The target is an HTH arsR-type domain-containing protein from Aeropyrum, possibly a single domain of it: MVKLEDIISSRGKLKILKVLFRRGQANITLIVRETGLHHRLVSKHIEELKTANIVGERRYGRLRIIYINYGEPKARILRDIVKTLDIS

The starting binder is a nanobody, numbered sequentially along its chain: QVQLQESGGGLVQPGGSLRLSCAASGSTSIPIAMGWYRQAPGKQREPVAISIEGGMLLYAEPVKGRFTISRDNAQNKVYLQMNSLKPEDTAVYYCWLLSPGSNYVSWGQGTQVTVSS

Here is the predicted structure of the unmutated complex.
Amino acid sequence: MVKLEDIISSRGKLKILKVLFRRGQANITLIVRETGLHHRLVSKHIEELKTANIVGERRYGRLRIIYINYGEPKARILRDIVKTLDIS
Amino acid sequence: QVQLQESGGGLVQPGGSLRLSCAASGSTSIPIAMGWYRQAPGKQREPVAISIEGGMLLYAEPVKGRFTISRDNAQNKVYLQMNSLKPEDTAVYYCWLLSPGSNYVSWGQGTQVTVSS
């Protein structure tokens, strides 16, 4: 089970969330480009964030769109953390 | 229920320094994160610096290099050393704490920091 503690301890997950909170939603390619993380790591982090109900995914053919689940209270806490903080 | 008590705010000239302190009481659990937010007049509250259990420190871009967050887990305290203060740093500074296993955060009542000549 992916807990809030595990998410905020990961720079990679925080970087992905910062992209998603800024853009509202994004495909995997855009997330890879903007975070500078390897594609395999981005995909792994996305699956963990989905398991934690922080993000969701819509598919349109080959296009995978990742979006924030704003109904999840943990997602709102994460938004407030990553809002203006530098995550390098 | 965790209670937060801030101290160390005040009036200071540009270029000066202040050290904010925050003590957490009402729990013996080590928080997963503690830190500081600020709210300037007419603006939304924004994060300034957050200390995450495990050693990660995050800073807002405008304060990097000038502010240093530190944490005393034995006393359940968090500090904000604010150097090279600017008028733009004028705000109410709030202590913030995220407890383990909680979807909720705790907030202090705030301490005023005013930077003016």
């Amino acid at each position: 089970m992916v807990k809030l503690e595990d998410i905020i301890s990961s720079r990679g997950k925080l970087k992905i969330l910062k992209v998603l909170f800024r853009r509202g939603q994004a495909n995997i390619t855009l997330i890879v480009r903007e975070t500078g993380l390897h594609h395999r790591l981005v995909s792994k982090h996305i699956e963990e964030l989905k398991t934690a109900n922080i993000v969701g995914e819509r598919r349109y053919g080959r296009l995978r769109i990742i979006y924030i689940n704003y109904g999840e209270p943990k997602a709102r806490i994460l938004r407030d953390i990553v809002k203006t903080l530098d995550i390098s | 229920q965790v209670q937060l008590q801030e101290s160390g705010g005040g009036l200071v000239q540009p270029g000066g320094s202040l050290r904010l302190s925050c003590a957490a009481s009402g729990s013996t659990s080590i928080p997963i994160a503690m830190g500081w937010y600020r709210q300037a007049p007419g603006k939304q509250r924004e994060p300034v610096a957050i200390s995450i259990e495990g050693g990660m420190l995050l800073y807002a871009e405008p304060v990097k290099g000038r502010f240093t967050i530190s944490r005393d887990n034995a006393q359940n305290k968090v500090y904000l050393q604010m150097n090279s203060l600017k008028p733009e740093d004028t705000a109410v500074y709030y202590c913030w704490l995220l407890s383990p296993g909680s979807n909720y955060v705790s907030w202090g009542q705030g301490t005023q920091v005013t930077v003016s000549s």

All structures and binding outcomes here come from computation rather than experiment.

What happens when the nanobody receives aspartate in place of Leu57 and arginine in place of Leu58 in CDR2, plus histidine in place of Pro100 and leucine in place of Tyr104 in CDR3? The modelled interaction gets much weaker, so the starting design remains the parent, the best design so far. The variant has no reliable pose. Leu58 normally rests against target Leu85, a hydrophobic partner probably ill suited to arginine, though any of the four substitutions could contribute.

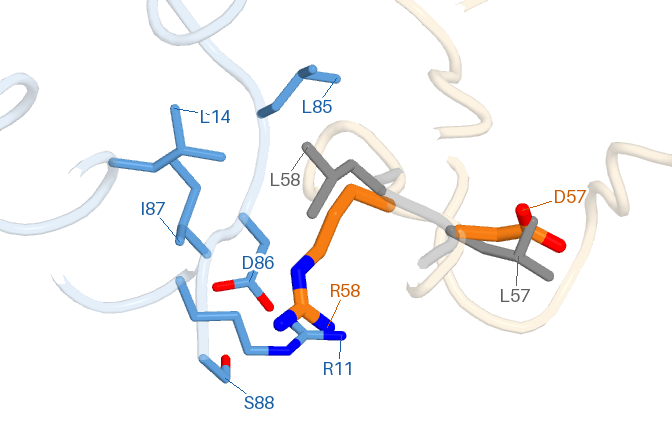
Arginine in place of Leu58 and aspartate in place of Leu57, overlaid on the parent's pose near target Arg11 and Leu85, with old side chains gray, new ones orange and target residues blue. Dashes in these pictures mark polar contacts in a single prediction; the text follows the consensus of the predictions, so the two can differ.

How does the parent fare with leucine in place of Ile32 in CDR1 and, in CDR2, glutamine in place of Met56, methionine in place of Leu58 and leucine in place of Tyr59? It becomes far inferior by the score, with no dependable pose. All four original residues touch the target: Ile32 at Glu5 and Ile8, Met56 at Ser9 and Arg11, Leu58 at Leu85 and Tyr59 at Asp86. Even fairly conservative replacements may disrupt the fit when combined.

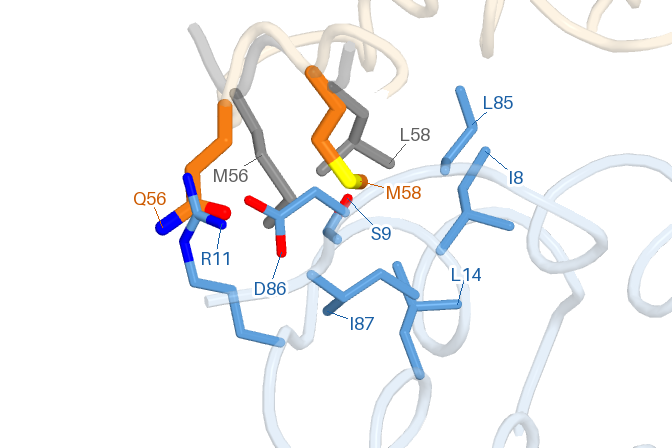
Methionine in place of Leu58 and glutamine in place of Met56, overlaid on the parent's pose beside target Ser9, Arg11 and Leu85.

What follows from valine in place of Leu98 and aspartate in place of Asn103, both in CDR3? The pair is predicted to diminish binding. Aspartate forms a salt bridge with target Lys74 but lacks the asparagine's contact with Pro73. The shorter valine only grazes target Leu4 and Ile77, which leucine covers, and nanobody Lys64 stops packing against target Asp86. The new charge pair apparently cannot offset the lost packing.

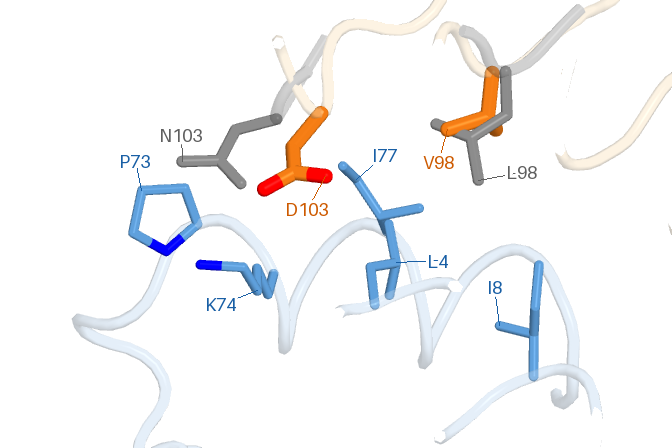
Aspartate in place of Asn103 and valine in place of Leu98, with target Leu4, Pro73, Lys74 and Ile77.

What is the effect of asparagine in place of Gly54 in CDR2 and valine in place of Asn103 in CDR3? The modelled interaction gets stronger, and this design becomes the parent. Where glycine has no lasting contact, Asn54 lies against target Ser9 and hydrogen-bonds to its backbone, while Val103 keeps the contact with target Lys74. Nanobody Ile50 and Trp96 lose their packing with target Ile81. The new hydrogen bond is a plausible source of the gain, but it is not tested alone.

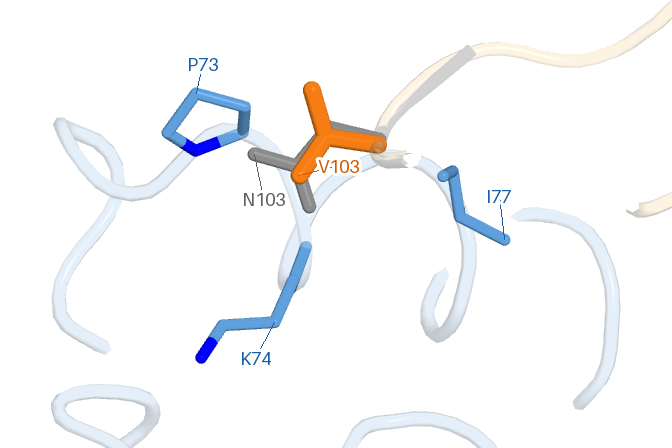
Valine in place of Asn103, near target Pro73, Lys74 and Ile77.

And serine in place of Glu53 in CDR2, with glycine in place of Val105 in CDR3? This step is superior by the score, and both substitutions carry forward. Neither old residue holds a steady contact in the parent; Ser53 makes none either, and Gly105 only brushes target Ile77. Framework Glu46 now meets target Thr84, suggesting an indirect adjustment, but the contacts offer little explanation.

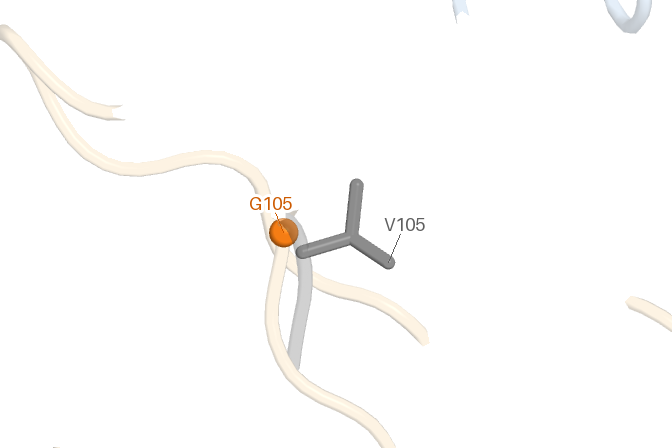
Glycine in place of Val105, with no target residue near enough to be drawn.

What comes of leucine in place of Ala33 in CDR1, glycine in place of Ile52 and aspartate in place of Asn54 in CDR2, and isoleucine in place of Val103 in CDR3? Predicted binding diminishes sharply, and no trustworthy pose emerges. Glycine removes the side chain that covers target Ile8 and Ser9. Aspartate, unlike asparagine, cannot normally donate a side-chain hydrogen bond, so the link to the Ser9 backbone may also suffer.

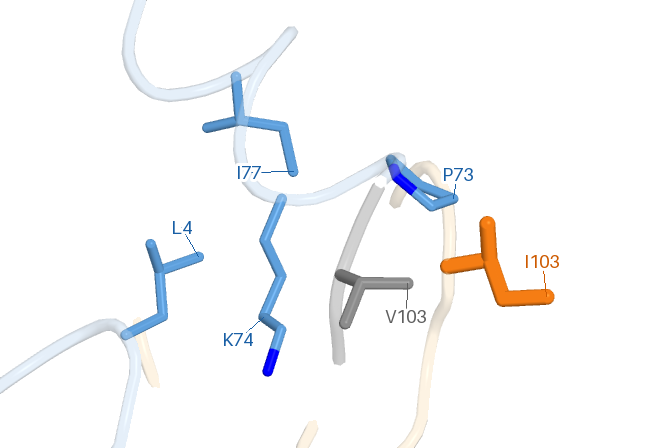
Isoleucine in place of Val103, alongside target Pro73, Lys74 and Ile77.

How do serine in place of Thr28 in CDR1 and glutamate in place of Tyr104 in CDR3 compare with the parent? The modelled interaction is essentially unchanged, and the parent stays. Position 28 has no steady contact either way. Tyrosine only skims target Pro73 and Ile77, and glutamate only skims Arg76 and Ile77, without forming a salt bridge.

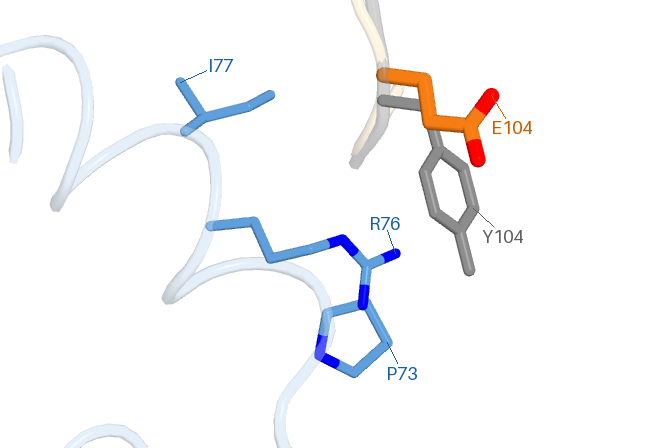
Glutamate in place of Tyr104, near target Pro73, Arg76 and Ile77.

What if glutamate in place of Tyr104 comes instead with alanine in place of Ser99, also in CDR3? The result is again level by the score, and neither substitution is kept. Position 99 stays clear of the target, and Glu104 has only a glancing contact with target Ile77. In this parent, Tyr104 seems to contribute little.

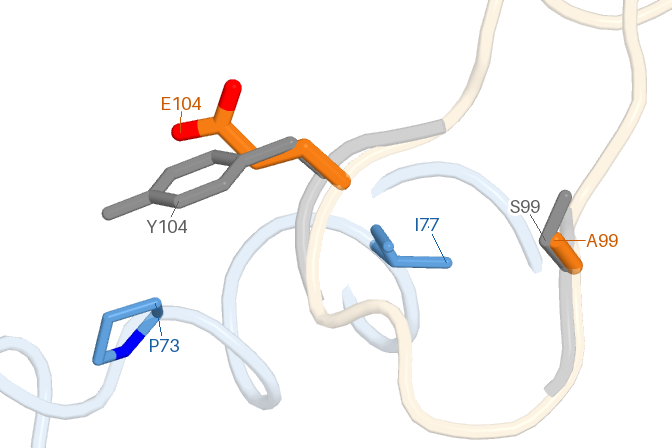
Glutamate in place of Tyr104 and alanine in place of Ser99, with target Pro73 and Ile77.

What do lysine in place of Ile32 in CDR1 and glycine in place of Trp96 in CDR3 do? They are predicted to diminish binding. Despite its opposite charge, lysine loses the isoleucine's contact with target Glu5, and glycine gives up the tryptophan's contact with target Ile77. Nanobody Pro100 and Val103 move against Ile77, but packing on target Leu4, Ser9 and Thr84 is reduced. Removing a large aromatic ring may rearrange the surrounding surface.

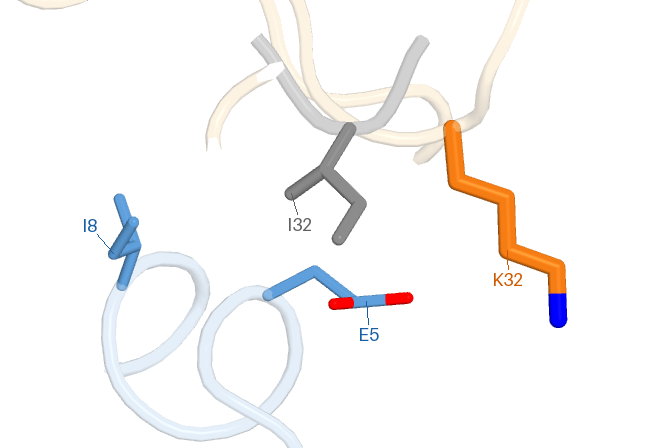
Lysine in place of Ile32, beside target Glu5 and Ile8.

Where does CDR2 stand with phenylalanine in place of Asn54 and phenylalanine in place of Tyr59? The modelled interaction gets far weaker. Position 59 keeps its backbone-to-backbone hydrogen bond with target Asp86, whereas Phe54 loses both the packing and the hydrogen bond at target Ser9. That points to position 54, where phenylalanine has no polar group to offer, although the loss of the tyrosine hydroxyl could also matter.

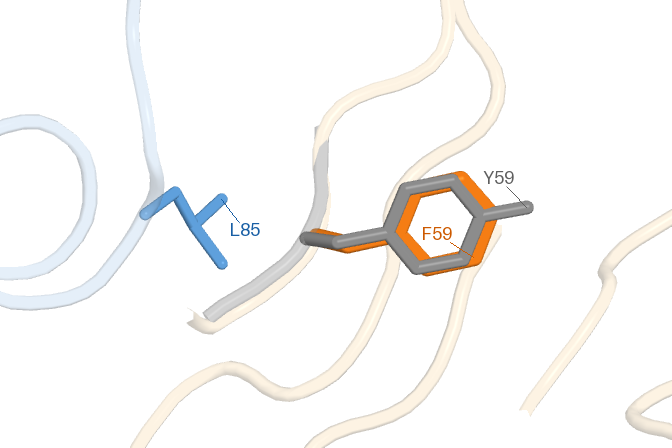
Phenylalanine in place of Tyr59, near target Leu85.

What about isoleucine in place of Ala33 in CDR1 and valine in place of Leu58 in CDR2? The design is greatly inferior by the score. Ile33 presses on target Ile8, which alanine scarcely reaches, but Val58 touches only target Leu85, where leucine also reaches Ile87. The nanobody further loses Ile52's packing on target Ser9, Asn54's hydrogen bond and Glu46's contact with target Thr84. Added bulk at one spot and less at another may unseat CDR2.

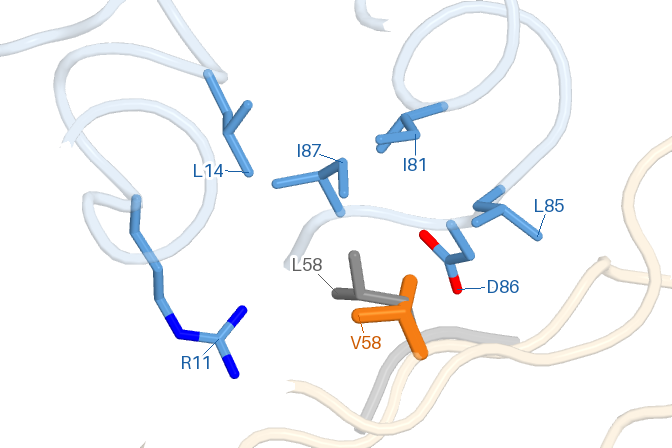
Valine in place of Leu58, among target Arg11, Leu14, Leu85 and Ile87.

What results from phenylalanine in place of Ser29 and arginine in place of Ile32 in CDR1, arginine in place of Tyr59 in CDR2, and alanine in place of Pro100 in CDR3? This step is predicted to boost binding and gives the new parent. The substituted positions keep much the same contacts, with Arg32 against target Glu5 and Arg59 backbone-bonded to target Asp86. Elsewhere, Leu98 gains target Glu5 and Tyr104 settles onto target Lys74 and Ile77, while Asn54 and Val103 lose some packing. Replacing proline may let CDR3 adjust, and the arginines may suit their acidic neighbours, but no substitution can be credited separately.

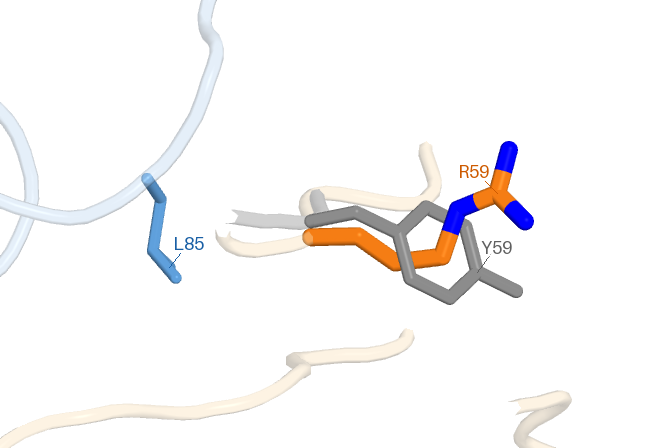
Arginine in place of Tyr59, near target Leu85.

How does this parent respond to serine in place of Asn54 in CDR2 and methionine in place of Leu98 in CDR3? Its modelled interaction gets weaker. Methionine preserves the contacts with target Leu4 and Glu5, but serine, perhaps too short, misses the Ser9 backbone. Nanobody Ile52 also leaves target Ile8. A new salt bridge from Arg32 to target Asp6 apparently fails to compensate.

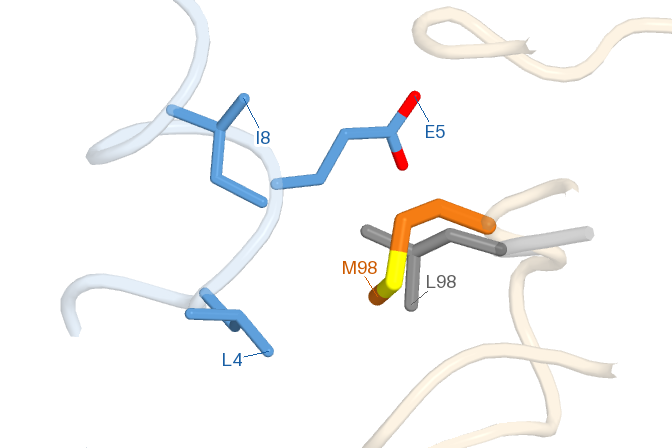
Methionine in place of Leu98, with target Leu4, Glu5 and Ile8.

What is the outcome of valine in place of Pro31 and isoleucine in place of Arg32 in CDR1, glycine in place of Asn54 in CDR2, and glutamate in place of Tyr104 in CDR3? Predicted binding is greatly diminished. Ile32 still meets target Glu5, but glycine forfeits the hydrogen bond to target Ser9, and contacts from Glu46 and Leu98 fall away. Tyr104 now covers target Pro73, Lys74 and Ile77, while glutamate hardly touches Ile77, so a previously tolerated substitution may have become costly.

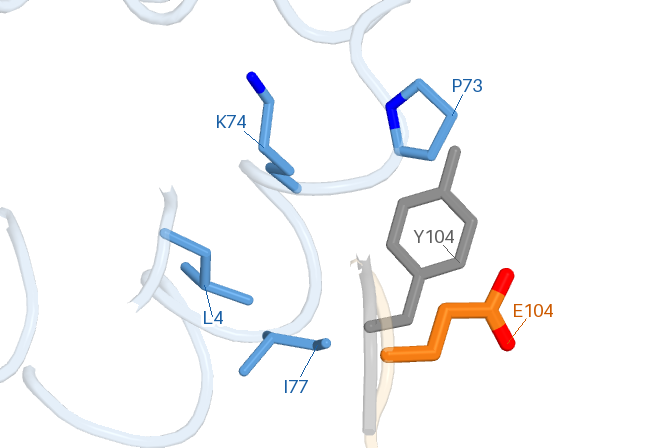
Glutamate in place of Tyr104, beside target Pro73, Lys74 and Ile77.

What happens with tyrosine in place of Arg32 in CDR1, phenylalanine in place of Ile50 in CDR2, and methionine in place of Leu98 and serine in place of Val103 in CDR3? The variant is far inferior by the score. Its pose shifts, taking positions 32 and 98 off target Glu5, position 98 off Leu4 and position 103 off Lys74. Phe50 retains target Ile81 but loses Leu85, and its bulk may help displace the nanobody. Framework Tyr37 gains a hydrogen bond to target Asp80, seemingly a poor exchange.

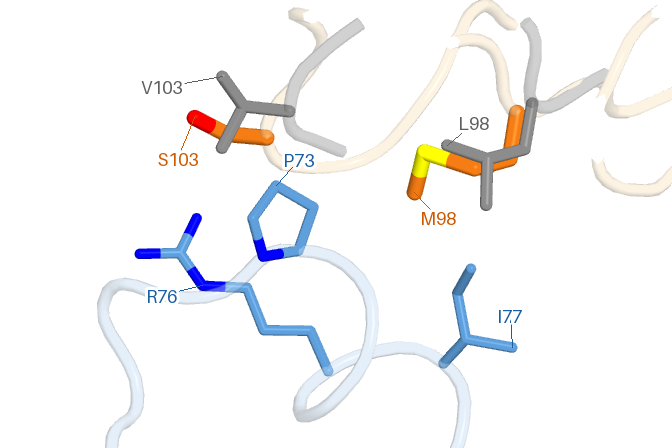
Methionine in place of Leu98 and serine in place of Val103, with the old binder overlaid on the new pose near target Pro73, Arg76 and Ile77.

And tyrosine in place of Asn54 and phenylalanine in place of Leu58 in CDR2, with lysine in place of Ser102 and valine in place of Tyr104 in CDR3? The modelled interaction weakens drastically, leaving no credible pose. Larger rings may fit poorly at target Ser9 and Leu85, while valine offers less surface than tyrosine to target Pro73, Lys74 and Ile77.

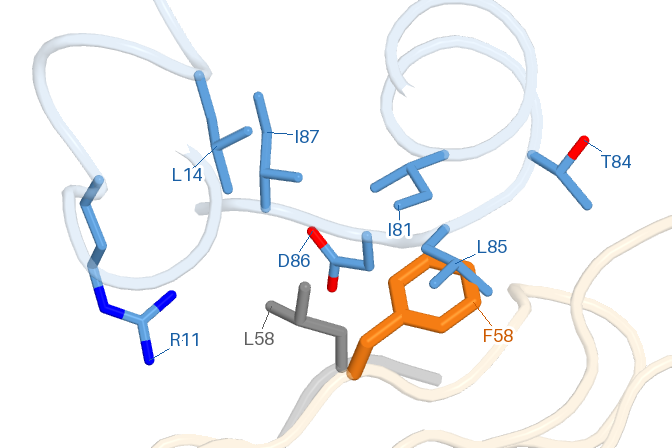
Phenylalanine in place of Leu58, overlaid on the parent's pose among target Arg11, Leu14, Leu85 and Ile87.

How do glycine in place of Asn54 in CDR2 and tyrosine in place of Leu98 in CDR3 perform? They are predicted to diminish binding severely, and the pose is uncertain. Glycine removes the amide that reaches target Ser9, and tyrosine may be too bulky for the leucine's spot against target Leu4 and Glu5.

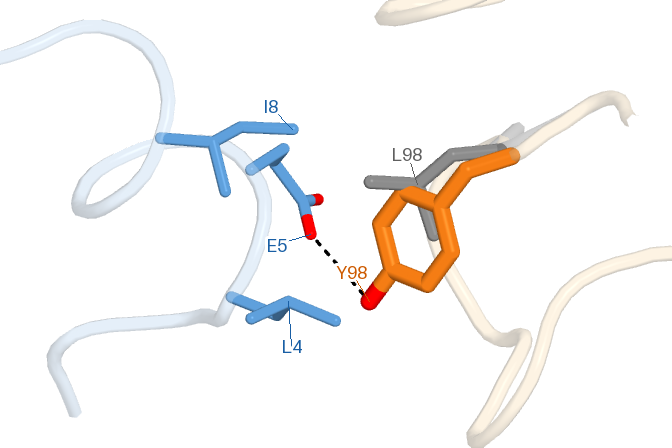
Tyrosine in place of Leu98, near target Leu4, Glu5 and Ile8.

What follows from valine in place of Ile50 in CDR2 and arginine in place of Leu98 in CDR3? By the score this step is far inferior, again without a reliable pose. Valine shortens the side chain that spans target Ile81 and Leu85. Arginine might seem a match for target Glu5, but it probably also puts a charge against hydrophobic Leu4.

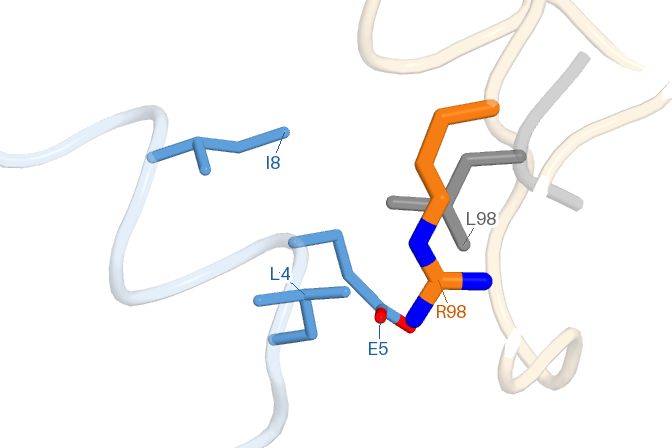
Arginine in place of Leu98, near target Leu4, Glu5 and Ile8.

What is the effect of tyrosine in place of Arg32 in CDR1 and leucine in place of Arg59 in CDR2? The modelled interaction gets weaker. The contact with target Glu5 and the backbone bond to target Asp86 both survive, but nanobody Val103 and Tyr104 lose target Lys74. Removing two positive charges near acidic residues may also matter, though neither arginine forms a salt bridge in the parent.

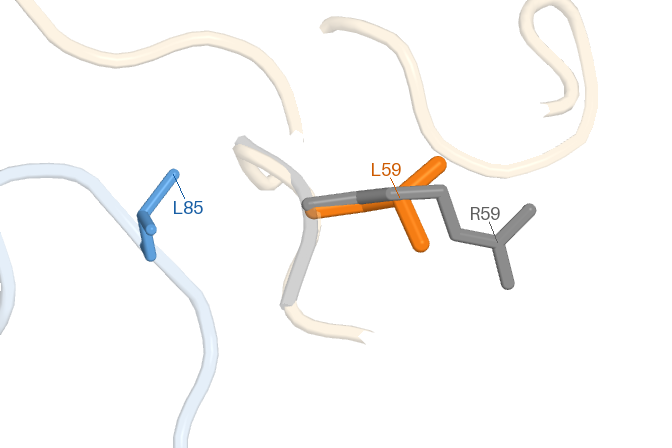
Leucine in place of Arg59, near target Leu85.

The best design overall carries Phe29, Arg32, Ser53, Asn54, Arg59, Ala100, Val103 and Gly105. It is far superior to the start by the score, and its interface is predicted with confidence: QVQLQESGGGLVQPGGSLRLSCAASGSTFIPRAMGWYRQAPGKQREPVAISISNGMLLRAEPVKGRFTISRDNAQNKVYLQMNSLKPEDTAVYYCWLLSAGSVYGSWGQGTQVTVSS

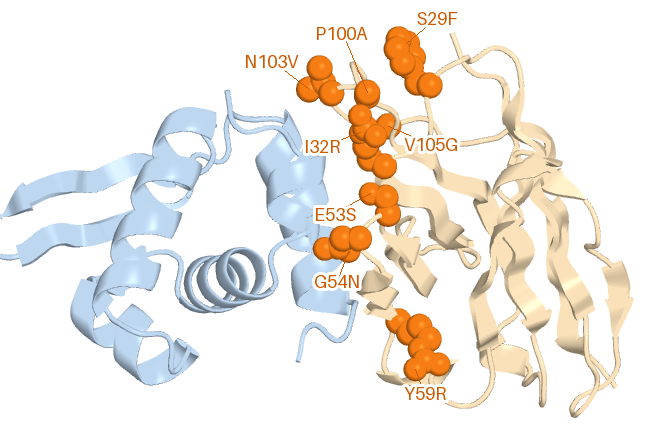
The whole final complex, with the target pale blue, the binder pale orange and side chains that differ from the start as orange spheres.

The predictions favor a binder with medium-sized hydrophobic side chains against the target's helices. Ile50 and Leu58 cover the patch at target Ile81 and Leu85, Ile52 and Met56 cover target Ile8, Ser9 and Arg11, and Leu98 meets target Leu4 and Glu5. Val103 and Tyr104 rest on the patch formed by target Pro73, Lys74 and Ile77, while framework Glu46 and Pro47 sit against target Thr84.

The favored polar contacts are an asparagine at position 54 bonded to the target's Ser9 backbone, and two links to target Asp86: a backbone hydrogen bond from position 59, which several side chains preserve, and a salt bridge from framework Lys64. Arginines at positions 32 and 59 suit the best design, though their individual value is unresolved.

The predictions argue against replacing Asn54, resizing the side chains at positions 50, 52, 58 and 98, or giving up packing to gain a charge pair. Because every step combines substitutions, these are patterns across designs rather than isolated effects.